Changing a nanobody's interface with a halobacterial Tfx domain protein

Target, a DNA binding protein Tfx C-terminal domain-containing protein from Halobacteria (possibly one domain of it): MSRANVSSVEASARDNVERAKETVAFAEALSAPVRVEIPAGTDLYDAPQRVYDACDEAGVKVSQTAPDLMKTIGERAGDAVYGREVRERLLVTVAADGRIRVR

Starting binder, a 117-residue nanobody: QVQLQESGGGLVEAGGSLRLSCLGSGLISSFDSVGWFRQAPGKEREFVASILFDIGLTNYADSVKGRFTISRDNAKNTVYLQMSSLKPEDTAVYYCAGKRFGEPPVWGQGTQVTVSS

Predicted structure:
């Protein structure tokens, strides 16, 4: 079959890929994570409230309980947390689906 | 106030193990947490491990992860530091410290750990 037919199929496939990329990028922008700073010197027991407050303002639901958040934050912070004290500033991010990251 | 006393230090060959104990003169659970710190000659005191009692959260310095384990025995009023795969770099005076949030720590007297090559 002719090269023109192959080129037309390839052009259509590229257009579909570009539309999909644009749709994914738009969805990701709408799903940007909530960023929560937890300063050095913070009581670990107060960290969940900082997360809840920021997520409430952003309209993001957090299903984890306060004890679960404390444990998640403390575990992922490594030696930036010891005992009940946040020793180093933490950046907690909460995705639209509720996934938590700590850096 | 509760006072803390470390024990279990000593001389051990590289690759060996030791268990340190931190005993309280009163209820060690009156602290929020207990931590282990160490100080080698000519160096600053550094964090080793901690346990937060209410939720059982443990944290470790990177240099000891996978080799050291902190634990608590409420019945014996004691916090332990199990040290394994010891290296000469682990040679130091080891201190336990009891901490309540917002208050200064209460330090033990220290126990010497010496790891020979």
């Amino acid at each position: 079959m002719s090269r023109a037919n192959v080129s037309s199929v390839e052009a259509s496939a590229r257009d579909n890929v570009e539309r999909a990329k644009e749709t994914v990028a738009f969805a990701e922008a709408l799903s940007a994570p909530v960023r929560v700073e937890i300063p050095a010197g913070t009581d670990l027991y107060d960290a969940p409230q900082r997360v809840y407050d920021a997520c409430d303002e952003a309209g993001v639901k957090v299903s984890q309980t306060a004890p679960d958040l404390m444990k998640t934050i403390g575990e992922r912070a490594g030696d930036a947390v010891y005992g009940r004290e946040v020793r180093e500033r933490l950046l907690v991010t909460v995705a639209a689906d509720g996934r938590i990251r700590v850096r | 106030q509760v006072q803390l006393q470390e024990s279990g230090g000593g001389l051990v060959e590289a690759g060996g193990s030791l268990r340190l104990s931190c005993l309280g003169s009163g209820l060690i659970s009156s602290f929020d947490s207990v931590g282990w710190f160490r100080q080698a000659p000519g160096k600053e005191r550094e964090f080793v491990a901690s346990i937060l009692f209410d939720i059982g959260l443990t944290n470790y310095a990177d240099s000891v992860k996978g080799r050291f384990t902190i634990s608590r025995d409420n019945a014996k009023n004691t916090v332990y530091l199990q040290m394994s795969s010891l290296k000469p770099e682990d040679t130091a005076v080891y201190y336990c410290a009891g901490k309540r949030f917002g208050e200064p720590p209460v330090w033990g007297q220290g126990t010497q750990v010496t790891v020979s090559s």

The site combined the target's helical residues Leu44, Tyr45, Met70, Lys71, Gly74 and Glu75 with loop residues around Gly41 to Asp43 and Gly78 to Glu85. The nanobody met it with its three variable loops, CDR1 to CDR3, and with framework residues Phe37 and Phe47. Numbering is sequential along each chain and follows no antibody scheme.

Every structure and binding effect here was predicted by computer, and none was measured. Each mutant was made from, and compared with, the current lead, initially the starting binder.

1. With L52F, D54S and L57W, computed binding went down sharply. In the binder's CDR2, Leu52 had rested against the target's Gly83 and Arg84, Asp54 had hydrogen-bonded to Tyr45, and Leu57 had lain over Gly74 and Glu75. The mutant had no reliable pose. Bulky rings may have crowded the site, or the shorter serine may have missed Tyr45.

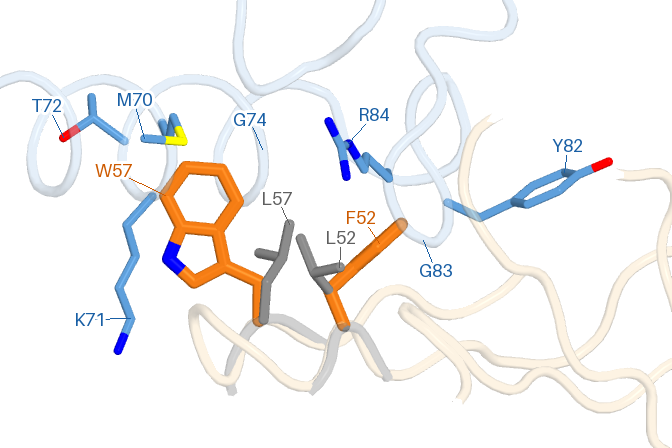
L57W and L52F overlaid on the lead's pose near target Gly74, Gly83 and Arg84, with old side chains gray, new ones orange and target residues blue. Only one of the repeated predictions is pictured each time, with dashes for its possible hydrogen bonds; only those that persist from model to model count as bonds in the text.

2. L52I alone sent computed binding far down, and no dependable complex emerged. Isoleucine is as large and hydrophobic as leucine but branches nearer the backbone, so the fit against the target's Gly83 and Arg84 probably depended on shape.

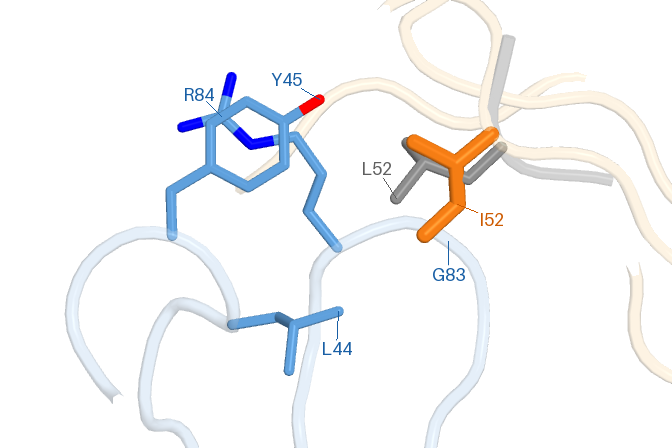
L52I beside target Leu44, Tyr45, Gly83 and Arg84.

3. After L57H, computed binding dropped steeply. The binder's leucine had covered target Gly74 and Glu75, whereas the histidine could not be placed with confidence. A glycine leaves a helix's backbone exposed, and a flat, polar ring may have covered that patch less well.

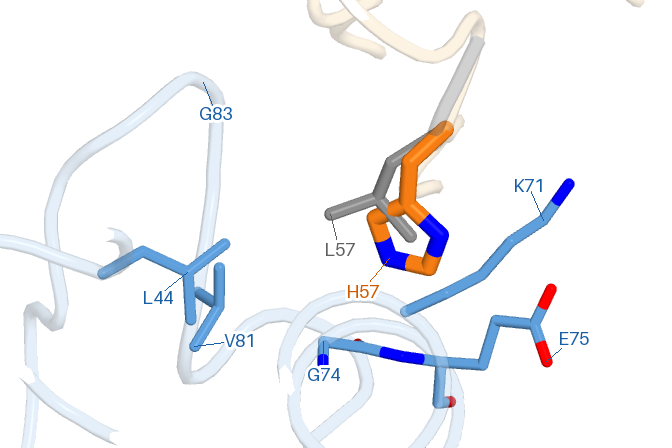
L57H overlaid on the lead's pose near target Lys71, Gly74 and Glu75.

4. Combining D32N, L57R and R100P brought computed binding a long way down, leaving the pose uncertain. Neutral asparagine could not preserve the salt bridge from the binder's CDR1 Asp32 to target Arg84. The mutant also gave up Leu57 and put a rigid proline into CDR3, where Arg100 had only grazed target Glu85. Any of these could have mattered.

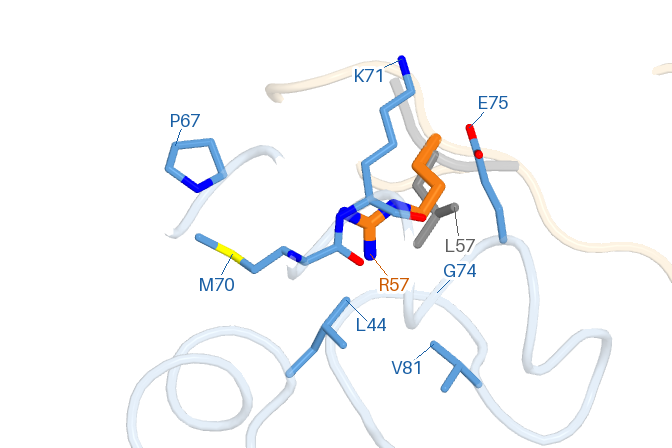
L57R overlaid on the lead's pose near target Lys71, Gly74 and Glu75.

5. Computed binding fell heavily with L52F, L57Q and F101Y. The binder's Phe101, in CDR3, had nestled among target Thr42, Asp43, Arg84 and Glu85. Tyrosine added only a hydroxyl, but both CDR2 leucines were replaced too, and without a trustworthy pose their effects could not be separated.

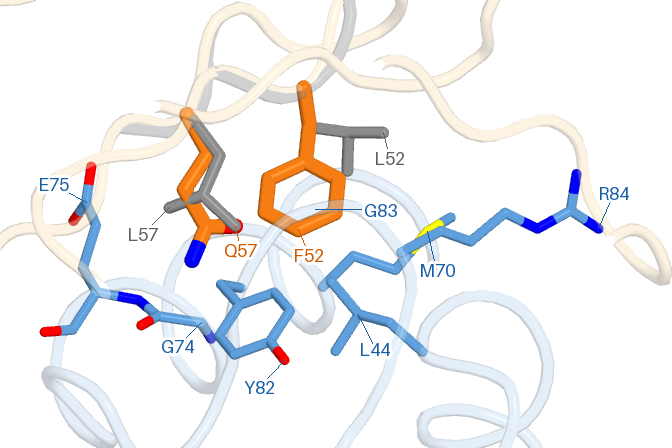
L52F and L57Q overlaid on the lead's pose near target Gly74, Glu75, Gly83 and Arg84.

6. The single change G56Y took computed binding down sharply. The binder's Gly56 had made no lasting contact, and the mutant had no convincing pose, so contacts did not explain the loss. Glycine allows backbone angles that other residues resist, which may have helped CDR2 position its neighbours Ile55 and Leu57.

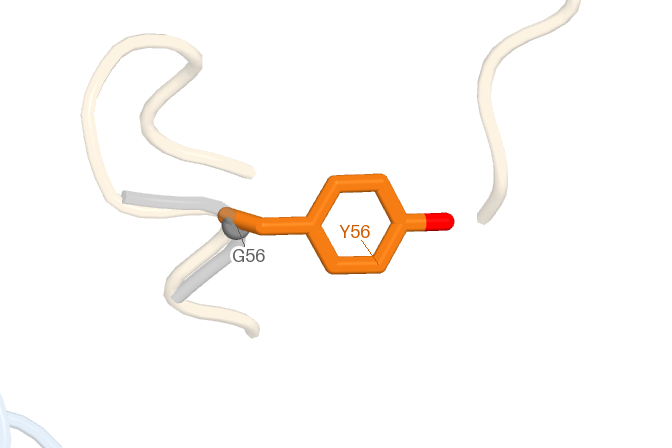
G56Y overlaid on the lead's pose, with no target residue close enough to draw.

7. For D32A, L57I and G102P, computed binding went far down, and the complex was unresolved. Alanine removed the charge that paired with target Arg84, while isoleucine reshaped the side chain over Gly74 and Glu75. Proline stiffened CDR3 where the binder's Gly102 had brushed target Glu85. No one change could be blamed.

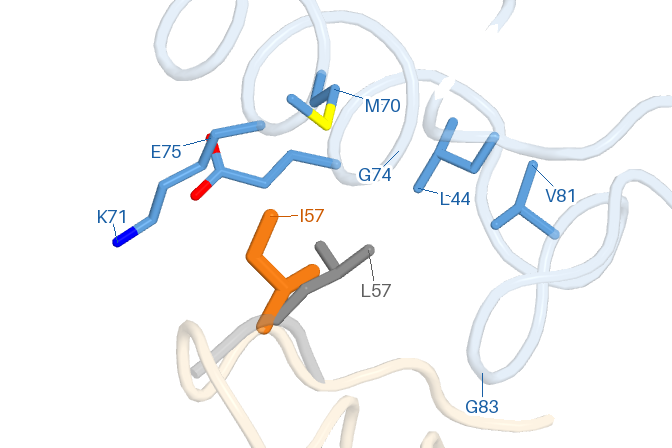
L57I overlaid on the lead's pose near target Lys71, Gly74 and Glu75.

8. With N59K, K99R and P104E, computed binding went up, and this mutant became the current lead. The binder's Lys59, in CDR2, hydrogen-bonded to the backbone of target Gly74, Gly78 and Val81, as asparagine had. In CDR3, Arg99 kept the salt bridge to target Glu85, and Glu104, like the proline before it, made no stable contact. The binder's Phe47 lost its contact with target Asp79. Lysine's positive charge may have suited backbone carbonyls near the end of a helix, but the contacts did not single out a cause.

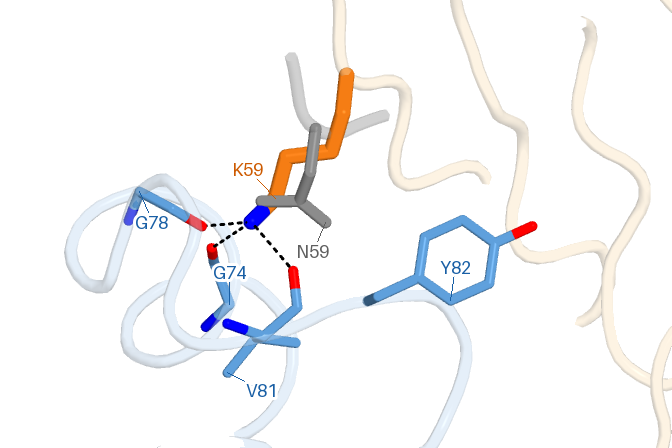
N59K beside target Gly74, Gly78, Val81 and Tyr82.

9. L52Y, I55K and L57Y together drove computed binding steeply down, with no credible pose. The binder's Ile55 had leaned on target Met70 and Lys71, so a lysine there may have been repelled by Lys71. The tyrosines may also have been too large for the spaces the leucines had filled.

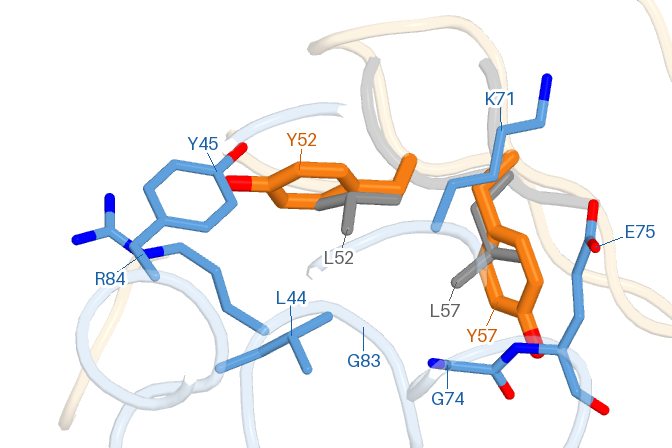
L57Y and L52Y overlaid on the lead's pose near target Gly74, Glu75, Gly83 and Arg84.

10. Computed binding went up with R99K, which restored the original residue. The binder's Lys99 held the salt bridge to target Glu85 and also packed against Tyr82, and the backbone of binder Gly102 gained a hydrogen bond to Glu85. The slimmer lysine probably let CDR3 settle more closely. This mutant became the current lead, carrying N59K and P104E forward.

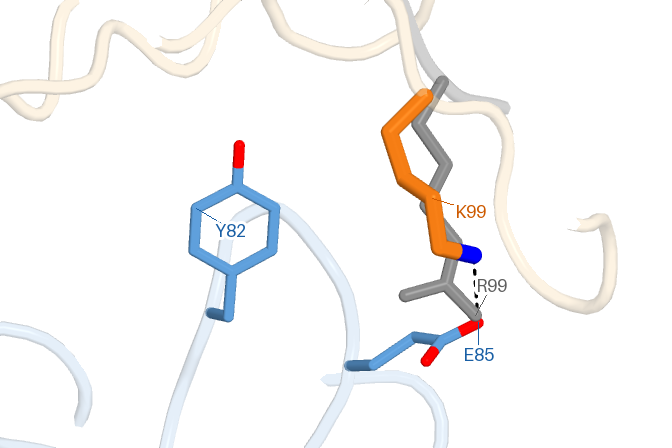
R99K beside target Tyr82 and Glu85.

11. The set K59N, R100Y and G102R pushed computed binding far down. It removed the binder's lysine from the backbone of target Gly74, Gly78 and Val81 and altered CDR3 beside target Glu85. No reliable pose remained. Asn59 had supported a pose in the starting binder, so that reversion alone seemed an incomplete explanation.

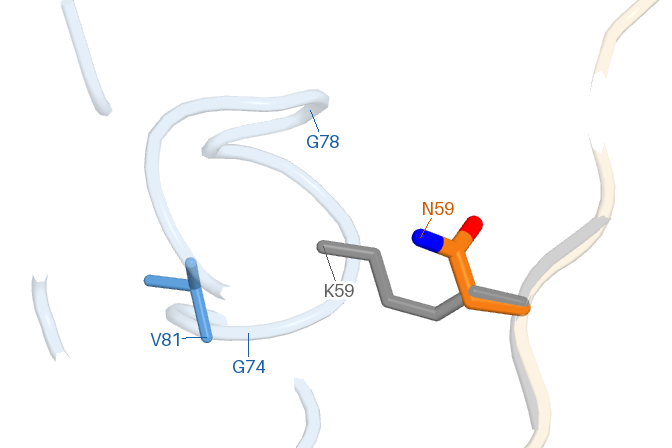
K59N overlaid on the lead's pose near target Gly74, Gly78 and Val81.

12. On its own, L57I brought computed binding down sharply. The binder's isoleucine still touched target Gly74 and Glu75 and now reached Lys71 too, so the contacts did not account for the fall. Its branching may have fitted the helix or the CDR2 backbone poorly. Touching more of the target did not guarantee a better prediction.

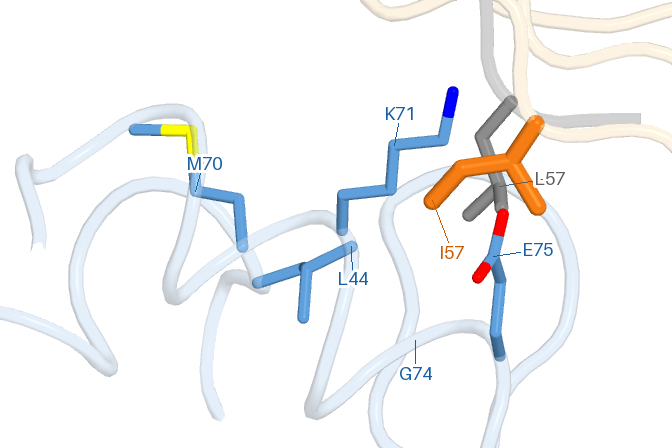
L57I beside target Lys71, Gly74 and Glu75.

13. A large fall in computed binding followed L52V, L57I and F101H, and the pose became uncertain. Valine offered less surface to target Gly83 and Arg84, and histidine put a smaller, more polar ring by Thr42 and Asp43. Since L57I had been costly by itself, little could be inferred about either.

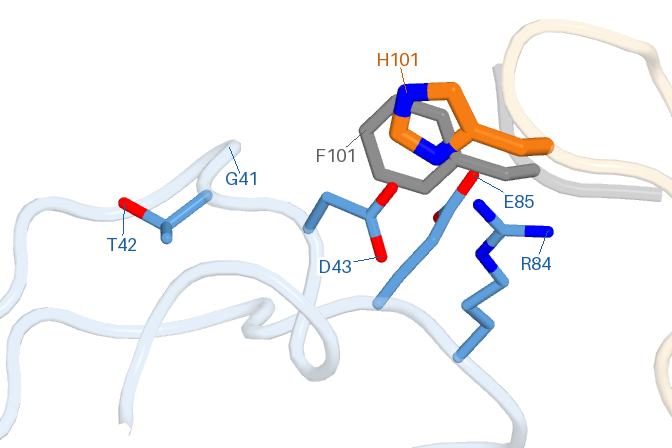
F101H overlaid on the lead's pose near target Thr42, Asp43, Arg84 and Glu85.

14. With K59N, K99R and F101Y, computed binding went down heavily, and no dependable complex formed. The mutant gave up the binder's Lys59 and returned to Arg99, which had already scored below lysine beside target Tyr82 and Glu85. Whether the added hydroxyl at binder position 101 also hurt remained open.

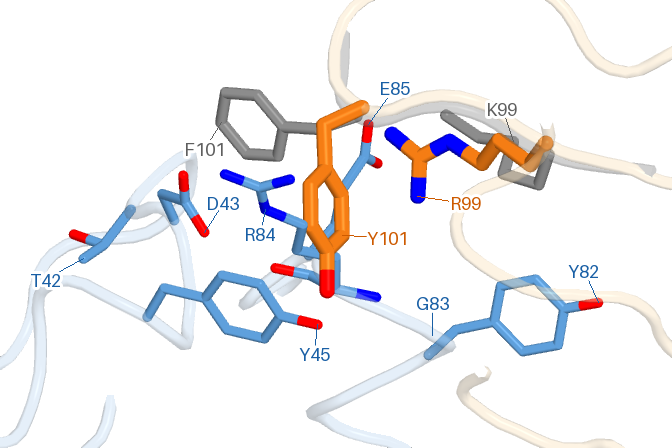
F101Y and K99R overlaid on the lead's pose near target Asp43, Tyr82, Arg84 and Glu85.

15. G102R left computed binding about level, and the current lead stayed in place. The binder's Arg102 made the same hydrogen bond to target Glu85 as glycine had. That bond came from the backbone, which probably explained why a large side chain was tolerated. It also suggested that G102R alone had not caused the loss in mutant 11.

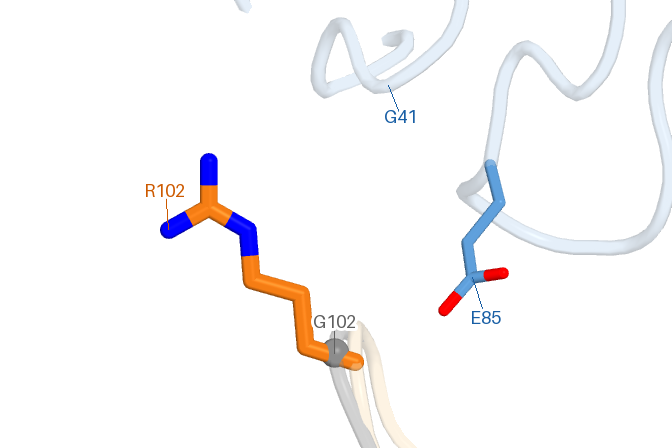
G102R beside target Gly41 and Glu85.

16. Computed binding dropped a long way with L52Y, L57E and K59M, leaving no clear pose. Both binder leucines were gone, and the new glutamate risked repulsion from target Glu75. Methionine's side chain could not donate hydrogen bonds to the target backbone as lysine's had. Each was a plausible contributor.

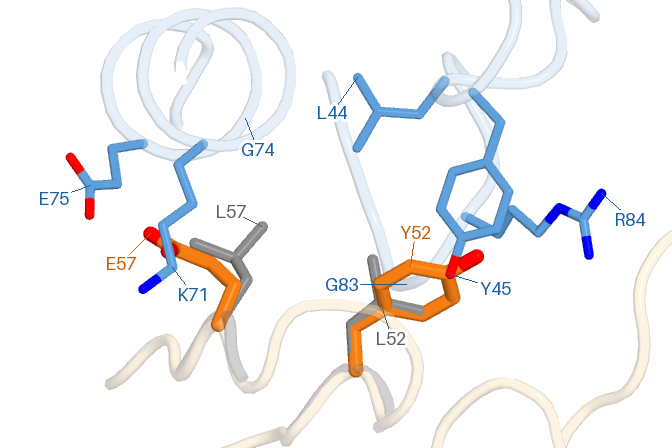
L52Y and L57E overlaid on the lead's pose near target Gly74, Glu75, Gly83 and Arg84.

17. S33G, F101D and E103R sent computed binding steeply down, with no trustworthy pose. Aspartate replaced the binder's Phe101 ring with a negative charge close to target Asp43 and Glu85, a likely mismatch. The binder's Ser33 had only skimmed target Tyr82 and Gly83, and its Glu103 had scarcely reached Glu85.

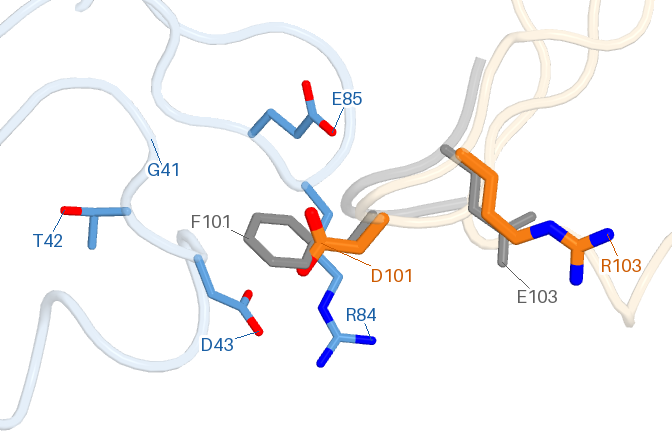
F101D and E103R overlaid on the lead's pose near target Asp43, Arg84 and Glu85.

18. With S33G alone, computed binding again went far down, and the complex could not be placed reliably. The serine's faint contact with target Tyr82 and Gly83 hardly explained this. Glycine may have loosened CDR1 next to the binder's Asp32. The result also meant that the previous loss could not be pinned on F101D.

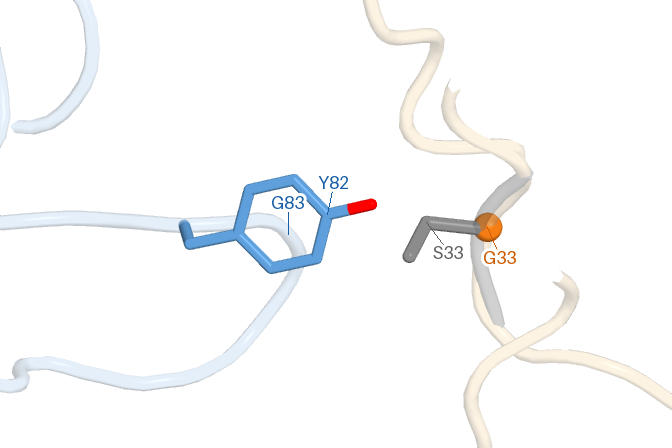
S33G overlaid on the lead's pose near target Tyr82 and Gly83.

19. Together, D32H, L52I and G56E took computed binding sharply down, without a convincing pose. Histidine removed the negative charge facing target Arg84, and glutamate replaced the binder's Gly56, which in this lead just brushed target Lys71. L52I had been damaging alone in the starting binder and may have sufficed here.

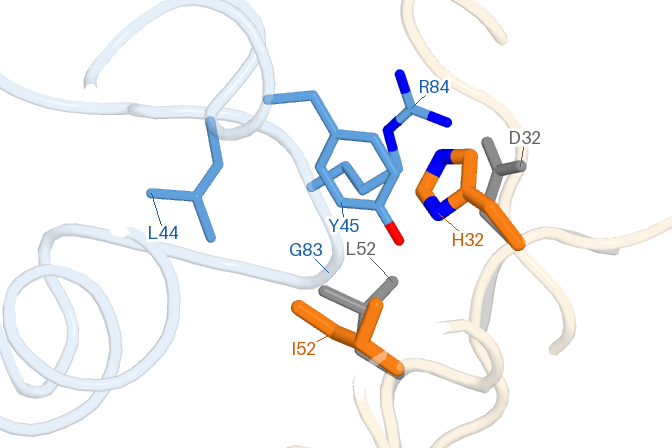
L52I and D32H near target Tyr45, Gly83 and Arg84.

The best design overall was mutant 10, which differed from the start by N59K and P104E. Neither change was tested alone. Its computed binding was far above the starting binder's, and its predicted interface was moderately confident.

Final binder: QVQLQESGGGLVEAGGSLRLSCLGSGLISSFDSVGWFRQAPGKEREFVASILFDIGLTKYADSVKGRFTISRDNAKNTVYLQMSSLKPEDTAVYYCAGKRFGEEPVWGQGTQVTVSS

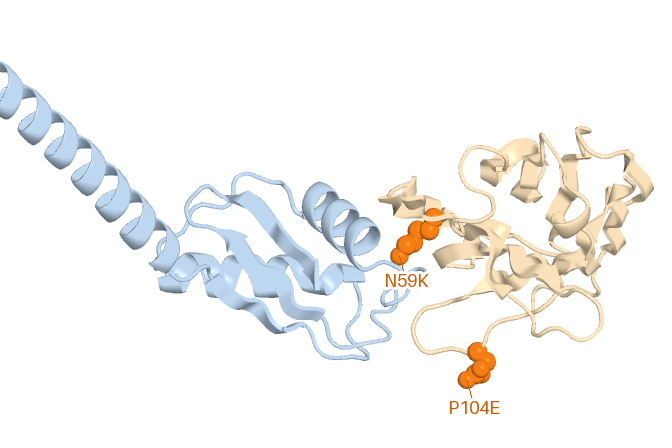
The whole final complex, with the target pale blue, the binder pale orange and the side chains that differ from the start as orange spheres.

The predictions favored a closely fitted, hydrophobic CDR2, with binder Leu52 against target Gly83 and Arg84 and binder Leu57 over target Gly74 and Glu75. Around these they favored charged partners: binder Lys59 at the backbone of target Gly74, Gly78 and Val81, and lysine over arginine at binder position 99, beside target Tyr82 and Glu85.

The modelled interface also rested on binder Asp32 pairing with target Arg84, Asp54 bonding to Tyr45, Ile55 meeting Met70 and Lys71, and the Phe101 ring lying among Thr42, Asp43, Arg84 and Glu85. These binder residues were only ever changed in combination, so their individual needs were less certain. The binder's Phe37, Phe47 and Ser50 packed around target Tyr82 and were never varied.

The predictions argued against replacing either CDR2 leucine, even with isoleucine, and against disturbing the binder's Gly56 or Ser33, despite their minimal contact. Binder position 102, which met the target through its backbone, accepted either glycine or arginine.